Nanobody binding to a DUF600 family protein

The target, a DUF600 family protein from Gammaproteobacteria, offers a site where a helix, strands and loops meet, mixing nonpolar side chains with charged groups and exposed backbone. A binder has to cover such a surface closely while compensating any polar group that it takes away from water. Here the binder is a nanobody (VHH) of 115 residues.

Target sequence: MDMTIDDVYAGIGQQIADAISDDWSEAWLFVEFFEDAANFKGEYNSNSERKFFKVGYKAYKSFKKLYEITTEGESNRWNRAKFTLYPTGKFNINFEWDQDLADEIAANS

Starting binder: QLQLVESGGGLVQAGGSMRLSCAASRNIADYELGWHRQAPGKQRELVAKIALTFIKYADSVKGRFTISRDNTKNTVYLQMNSLKVEDTAVYYCAARGDDPSEYYWGQGTQVTVSS

Co-folded model of the target and the binder:
Amino acid sequence: MDMTIDDVYAGIGQQIADAISDDWSEAWLFVEFFEDAANFKGEYNSNSERKFFKVGYKAYKSFKKLYEITTEGESNRWNRAKFTLYPTGKFNINFEWDQDLADEIAANS
Amino acid sequence: QLQLVESGGGLVQAGGSMRLSCAASRNIADYELGWHRQAPGKQRELVAKIALTFIKYADSVKGRFTISRDNTKNTVYLQMNSLKVEDTAVYYCAARGDDPSEYYWGQGTQVTVSS
């Protein structure tokens, strides 16, 4: 079953919400994405304190699908993303190309 | 101001079902909506919440309770099935906006589950 991009975004939001047990006011998932791997860093604010959460395999699958959808065509590739989630379920996502990251990966391949 | 009015509470036998409703005084489409409960001698706890892109349930109610919303009626619902005596509490409707100061509560409705 092919998921729409909106389905993928909702799935990411649900995973973030599931990973946080505290009351929270804003959450972020920072992603380094390349070929067959991803690195995730989850952060959120709770009572004016910055805290952390973890995501795993299901998040990787979500971002892999997102990559396939958003890079249909070579001109819009990315290797960093920031997914921001609010308690209302509103979200924002930013994509970025980090050349230093790309150079590091190329040097080690 | 957003006003929230709960209804649907009452007495029910263990194993039974009950549906709570919460009517809002204005549009709720962009709010996180939720149900909380407070049993005698306990702290208020989250039961369920529904946002634009996610739904979350307390572990104690997963598989038994369902939150839903009807934005055309400015109403949020809590369907409670397989009720247990431990579910006895005052149930409160809540709404939360993007601004942390936007947090609204209803007056509550009593749910009593008898054995």

Every structure and outcome here is computed, and none comes from a measurement. Residues are numbered sequentially along each chain, without an antibody numbering scheme. All mutations are in the binder, whose recognition loops are CDR1, CDR2 and CDR3. Each variant is built from and compared with the reference, the best design up to that point.

1. Imagine a variant that differs from the starting binder only by T53I. How would its predicted affinity compare? Prediction: Much higher. In CDR2, T53 rests against target A10, G89 and F91 and hydrogen-bonds to the G89 backbone. Isoleucine gives up that bond but keeps the packing and also reaches target L85, while binder D98 gains packing against target K90. A larger hydrocarbon side chain probably suits this mostly nonpolar patch better than a hydroxyl does. T53I is carried forward.

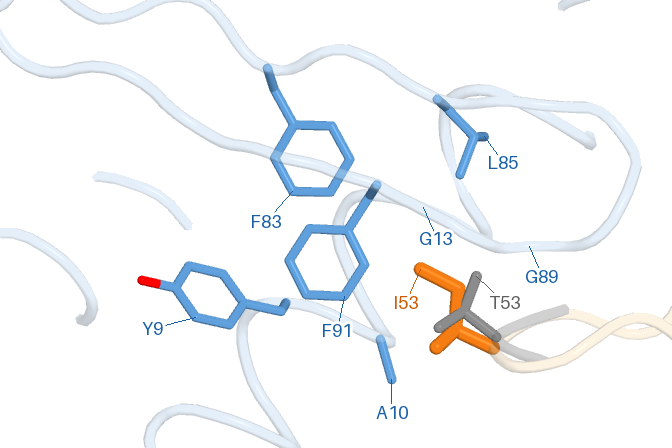
T53I beside target A10, L85, G89 and F91, with the old side chain in gray, the new one in orange and target residues in blue. Only one of the repeated predictions is pictured each time, with dashes for its possible hydrogen bonds; the text follows the consensus of the predictions, so the two can differ.

2. Is any binding benefit expected from L52E? Prediction: None, it is a liability. L52 in CDR2 lies against target T88, G89 and K90, and its backbone hydrogen-bonds to that of T88. Glutamate preserves the bond but packs against G89 alone. It forms no salt bridge with K90, so the charge seems to bring nothing that repays the lost packing. L52 stays.

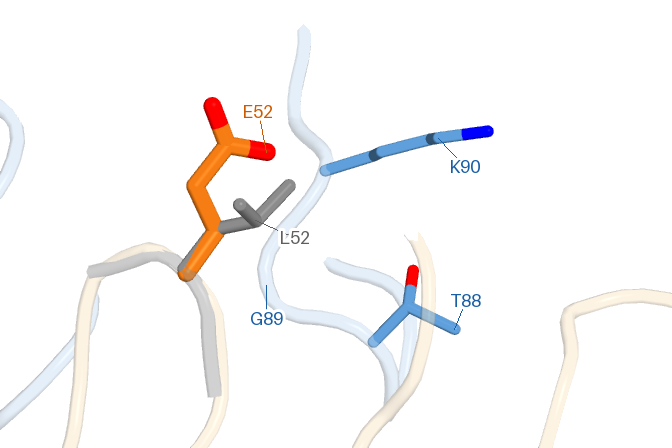
L52E with target T88, G89 and K90.

3. Would L52Y be a step backward for this binder? Prediction: Yes, modelled binding worsens sharply. Tyrosine also keeps the backbone bond to target T88 and the contact with G89, while losing leucine's packing against T88 and K90. A large, flat ring apparently cannot follow this surface as the branched leucine does. The reference is unchanged.

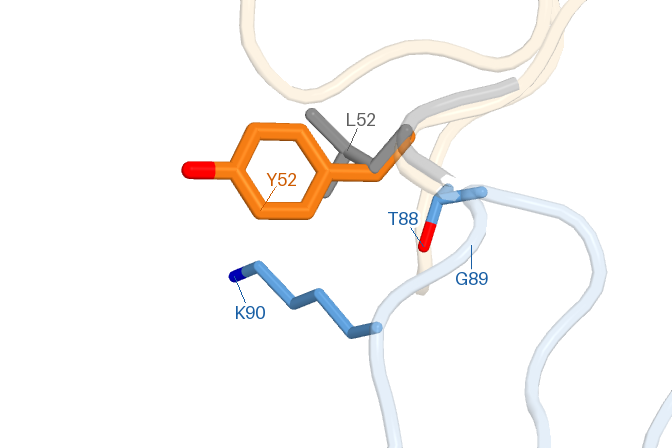
L52Y beside target T88, G89 and K90.

4. In which direction does A51Y push predicted binding? Prediction: Steeply downward. The small methyl group of A51, in CDR2, sits against target T88. With tyrosine there, the binder cannot be placed reliably on the target, so its new contacts are unknown. A lack of room for the ring is a plausible cause. Alanine is retained.

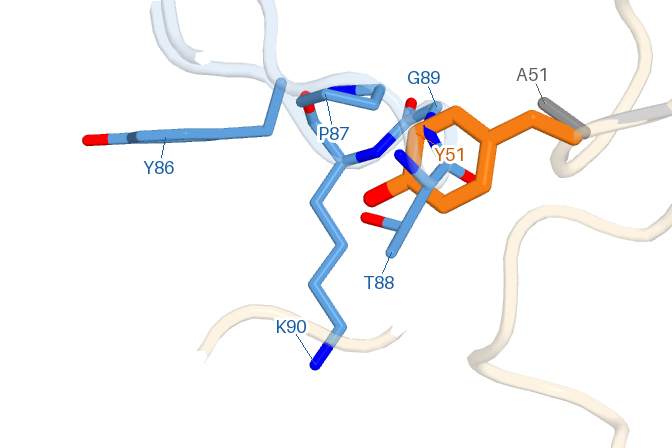
A51Y, laid onto the earlier design's pose, with target Y86, P87, T88, G89 and K90.

5. Would I55T disrupt the modelled binding? Prediction: No, it looks undisturbed. I55 in CDR2 hydrogen-bonds to target Q14 through its own backbone, and threonine does the same. Because that bond does not use the side chain, a smaller and more polar residue presumably costs little. It brings no clear gain either, and I55 remains.

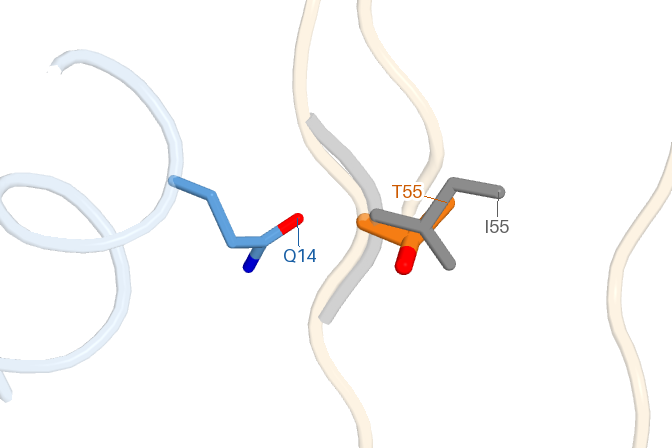
I55T next to target Q14.

6. Suppose a variant differs from the reference only by F54N. How would its computed affinity compare? Prediction: Far lower. F54 in CDR2 spans target Q14 and A17 on the helix, along with W24, L85, P87 and G89. The asparagine variant has no dependable bound arrangement. A short polar amide is probably a poor substitute for a ring that covers so much nonpolar surface. F54 is kept.

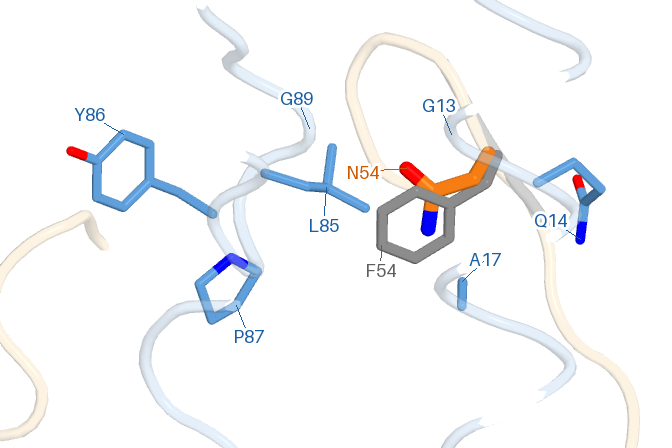
F54N among target Q14, A17, L85, P87 and G89.

7. Does L52D offer any predicted binding benefit? Prediction: None, it does harm. Aspartate holds the backbone bond to target T88 and still touches G89, but leucine's packing against T88 and K90 disappears. Binder D30 also loses its contact with target K90. As with glutamate, placing an acid near a lysine does not ensure a salt bridge, and lost packing is the likely cost. The mutation is dropped.

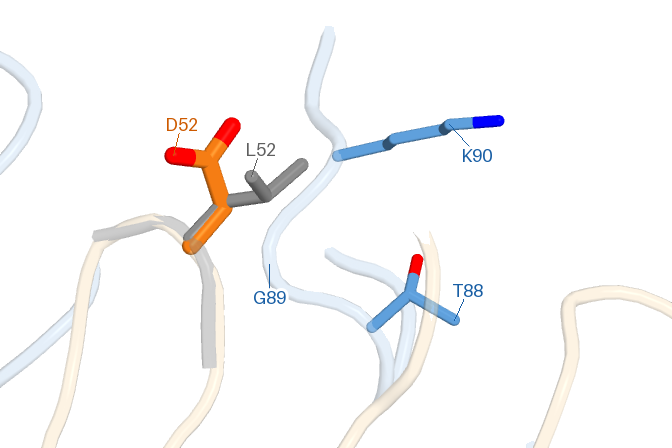
L52D with target T88, G89 and K90.

8. Would I55Q set this binder back? Prediction: No, it is more like standing still. Glutamine makes the same backbone hydrogen bond to target Q14 as isoleucine. Together with the threonine variant, this suggests that the position contributes through its main chain and tolerates quite different side chains. The reference keeps I55.

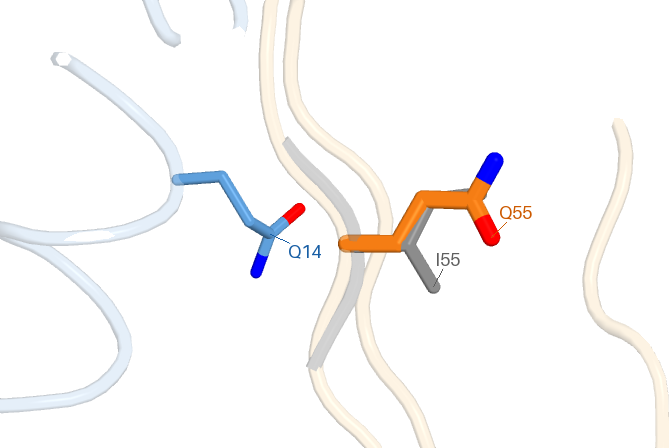
I55Q next to target Q14.

9. Which way does E32Q move computed binding? Prediction: Strongly upward. E32 in CDR1 simply rests against target P87, whereas glutamine keeps that contact and adds a hydrogen bond to the P87 backbone. An amide can donate a hydrogen bond to a carbonyl oxygen and a charged carboxylate cannot, which probably explains much of the gain. Other contacts shift too. Binder D98 loses its packing and salt bridge with target K90 but gains packing against Y86 and a bond to the T88 backbone, and binder F54 loses contact with target P87. E32Q joins T53I in the reference.

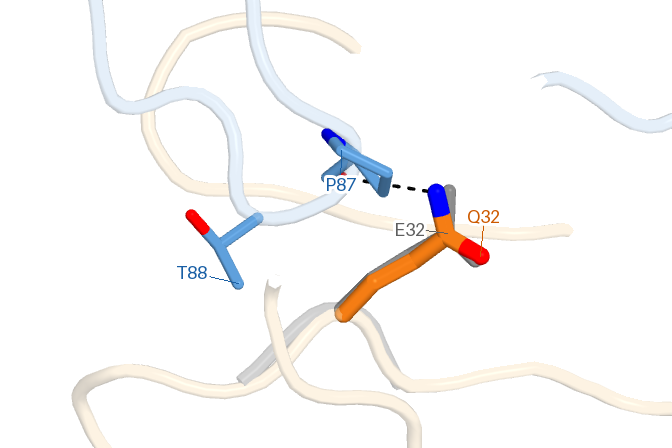
E32Q beside target P87 and T88.

10. Would D98I disrupt predicted binding to the target? Prediction: Yes, it weakens. D98 in CDR3 lies against target Y86 and T88 and hydrogen-bonds to both the side chain and the backbone of T88. Isoleucine retains only the Y86 contact. Binder F54 regains target P87, but that apparently cannot make up for polar bonds that a hydrocarbon side chain is unable to form. D98 stays.

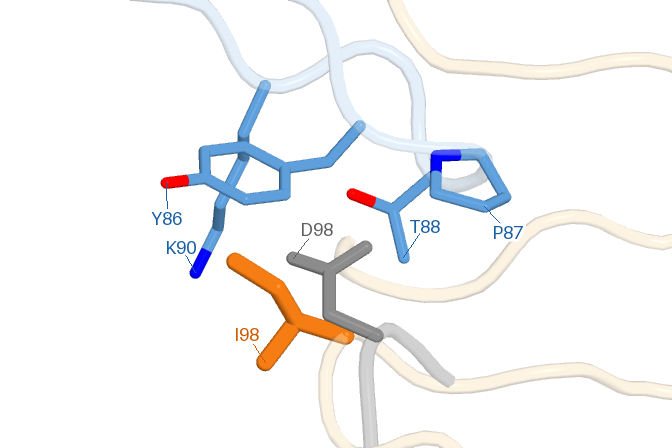
D98I with target Y86, P87, T88 and K90.

11. Picture the reference with R96L as its only change. How would its modelled affinity compare? Prediction: Much lower. R96 in CDR3 forms a salt bridge with target D23, hydrogen-bonds to the W24 backbone and leans on P87. Leucine, shorter and uncharged, only grazes target P87 and T88. Binder D98 also returns to its packing and salt bridge with target K90, giving up packing against Y86 and T88 and its bond to the T88 backbone, while binder F54 regains target P87. Losing arginine's reach and charge is probably the main cost, though these other shifts may contribute. R96 is retained.

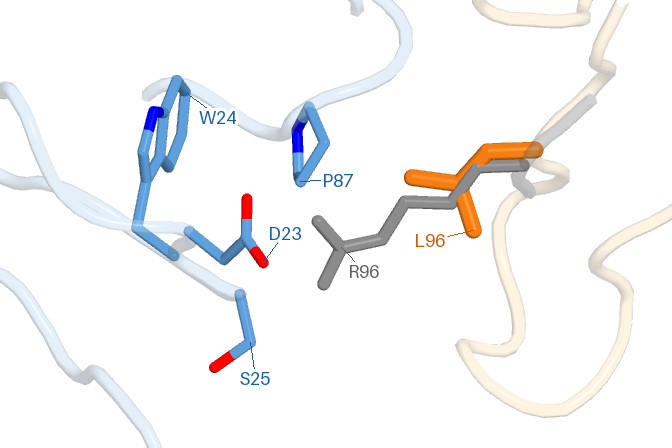
R96L near target D23, W24, S25 and P87.

12. Is there any computed binding benefit from D30S? Prediction: No benefit and no harm. D30 in CDR1 packs against target K90 without forming a salt bridge, and serine makes only glancing contact with T88 and K90. Neither the charge nor the packing of this aspartate seems to matter much. The reference continues with D30.

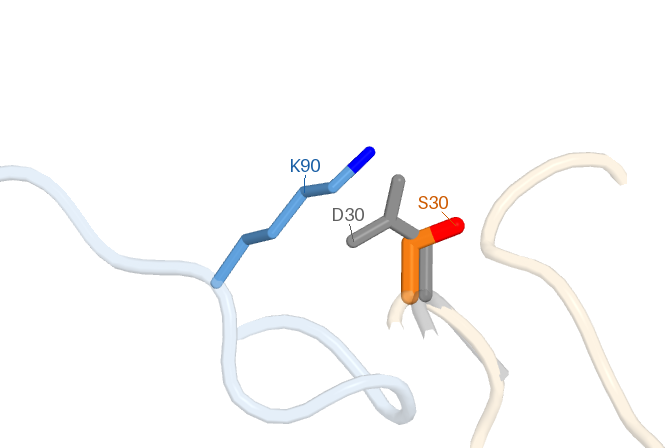
D30S beside target K90.

13. Would F54S be a step backward? Prediction: Yes, expected binding falls greatly. In the current reference, F54 contacts target Q14, A17, W24, L85 and G89. Serine leaves the binder's placement uncertain, so no new contacts can be trusted. Like asparagine, it is small and polar, and probably leaves bare the surface that the ring covers. The variant is set aside.

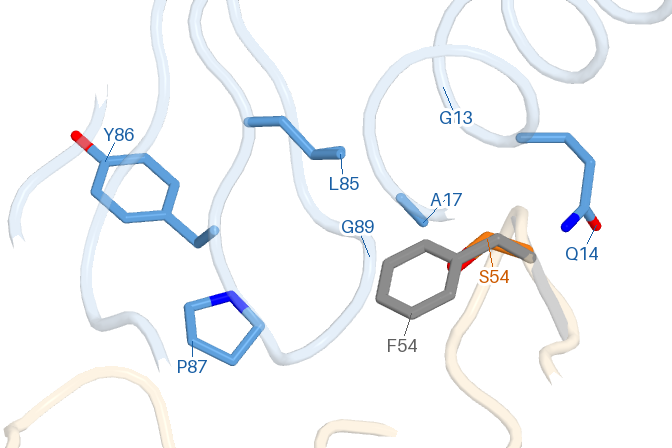
F54S among target Q14, A17, L85, P87 and G89.

14. In which direction does L52Y push predicted binding now that the reference carries E32Q? Prediction: Downward. Tyrosine again keeps the backbone bond to target T88 and the G89 contact but forfeits leucine's packing against T88 and K90. This time binder I53 picks up a contact with target G13. The penalty is milder than before, although the contacts do not establish why. L52 remains.

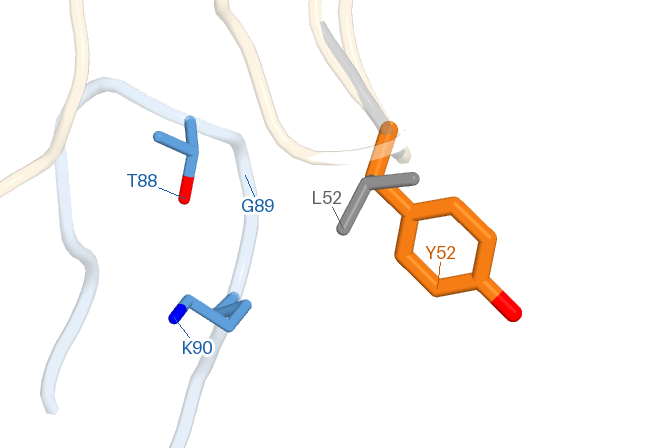
L52Y with target T88, G89 and K90.

15. Would G97T disrupt the computed binding? Prediction: No, it enhances it. At this CDR3 position, glycine and threonine alike only brush target P87 and T88, and elsewhere binder D30 loses its packing against target K90. These contacts do not explain the gain. Threonine may stiffen the loop between binder R96 and D98, but that is conjecture. G97T is carried forward.

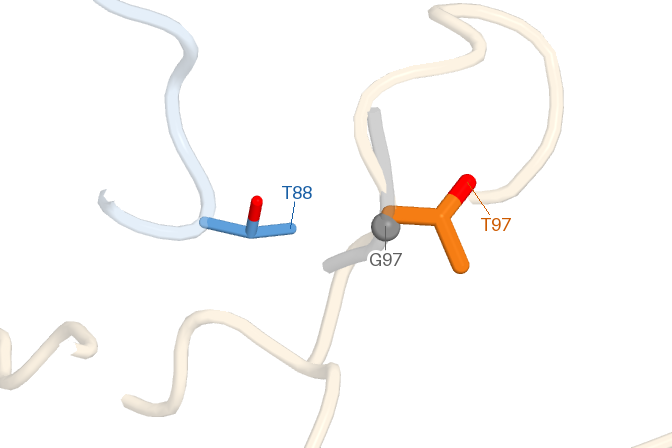
G97T next to target T88.

16. Imagine a variant that differs from this reference only by F54G. How would its predicted affinity compare? Prediction: Far lower. Glycine removes the side chain that lies against target Q14, A17, W24, L85 and G89, and no reliable complex emerges. Since glycine adds no polar side chain, the missing ring is the likeliest cause shared with the asparagine and serine variants. F54 stays.

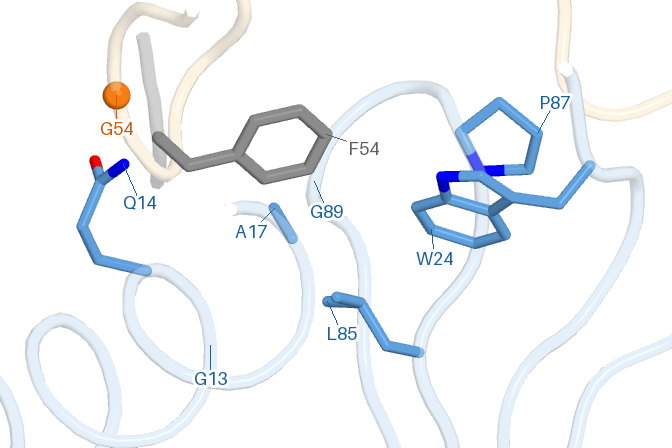
F54G among target Q14, A17, W24, L85 and G89.

The best design overall carries E32Q, T53I and G97T. It is predicted to bind far better than the starting binder, and its interface is modelled with confidence.

Final sequence: QLQLVESGGGLVQAGGSMRLSCAASRNIADYQLGWHRQAPGKQRELVAKIALIFIKYADSVKGRFTISRDNTKNTVYLQMNSLKVEDTAVYYCAARTDDPSEYYWGQGTQVTVSS

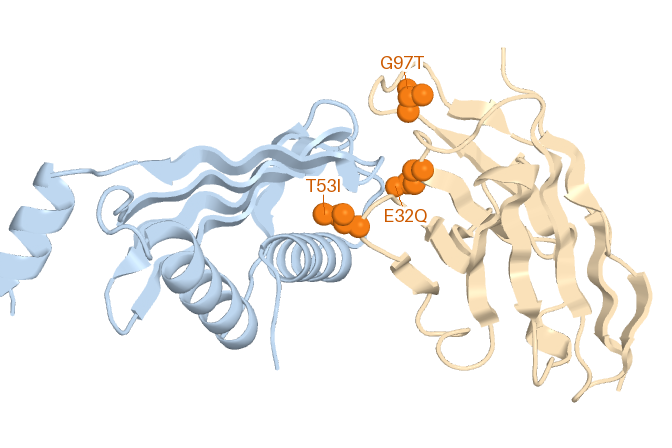
The whole final complex, with the target in pale blue, the binder in pale orange and the side chains changed by E32Q, T53I and G97T as orange spheres.

Against this target, the predictions favor a nonpolar core in CDR2. Binder position 51 suits a small residue against target T88, and position 52 suits leucine along target T88, G89 and K90. Binder position 53 does better with isoleucine than threonine against target A10, L85 and F91, and position 54 appears to need a large hydrophobic group such as the phenylalanine ring, reaching from the target's helix to W24 and L85.

Around that core, they favor polar groups with specific partners: an amide at binder 32 for the backbone of target P87, arginine at binder 96 for target D23, and aspartate at binder 98 for target T88. Threonine is preferred to glycine at binder 97, for uncertain reasons. Binder K56 bonds to the backbone of target A17 and I20, though no variant tests its importance, and binder positions 30 and 55 tolerate the replacements tried. In the binder, the predictions argue against a bulky ring at 51, an acid or tyrosine at 52, small or polar residues at 54, and hydrocarbon side chains in place of the charged ones at 96 and 98.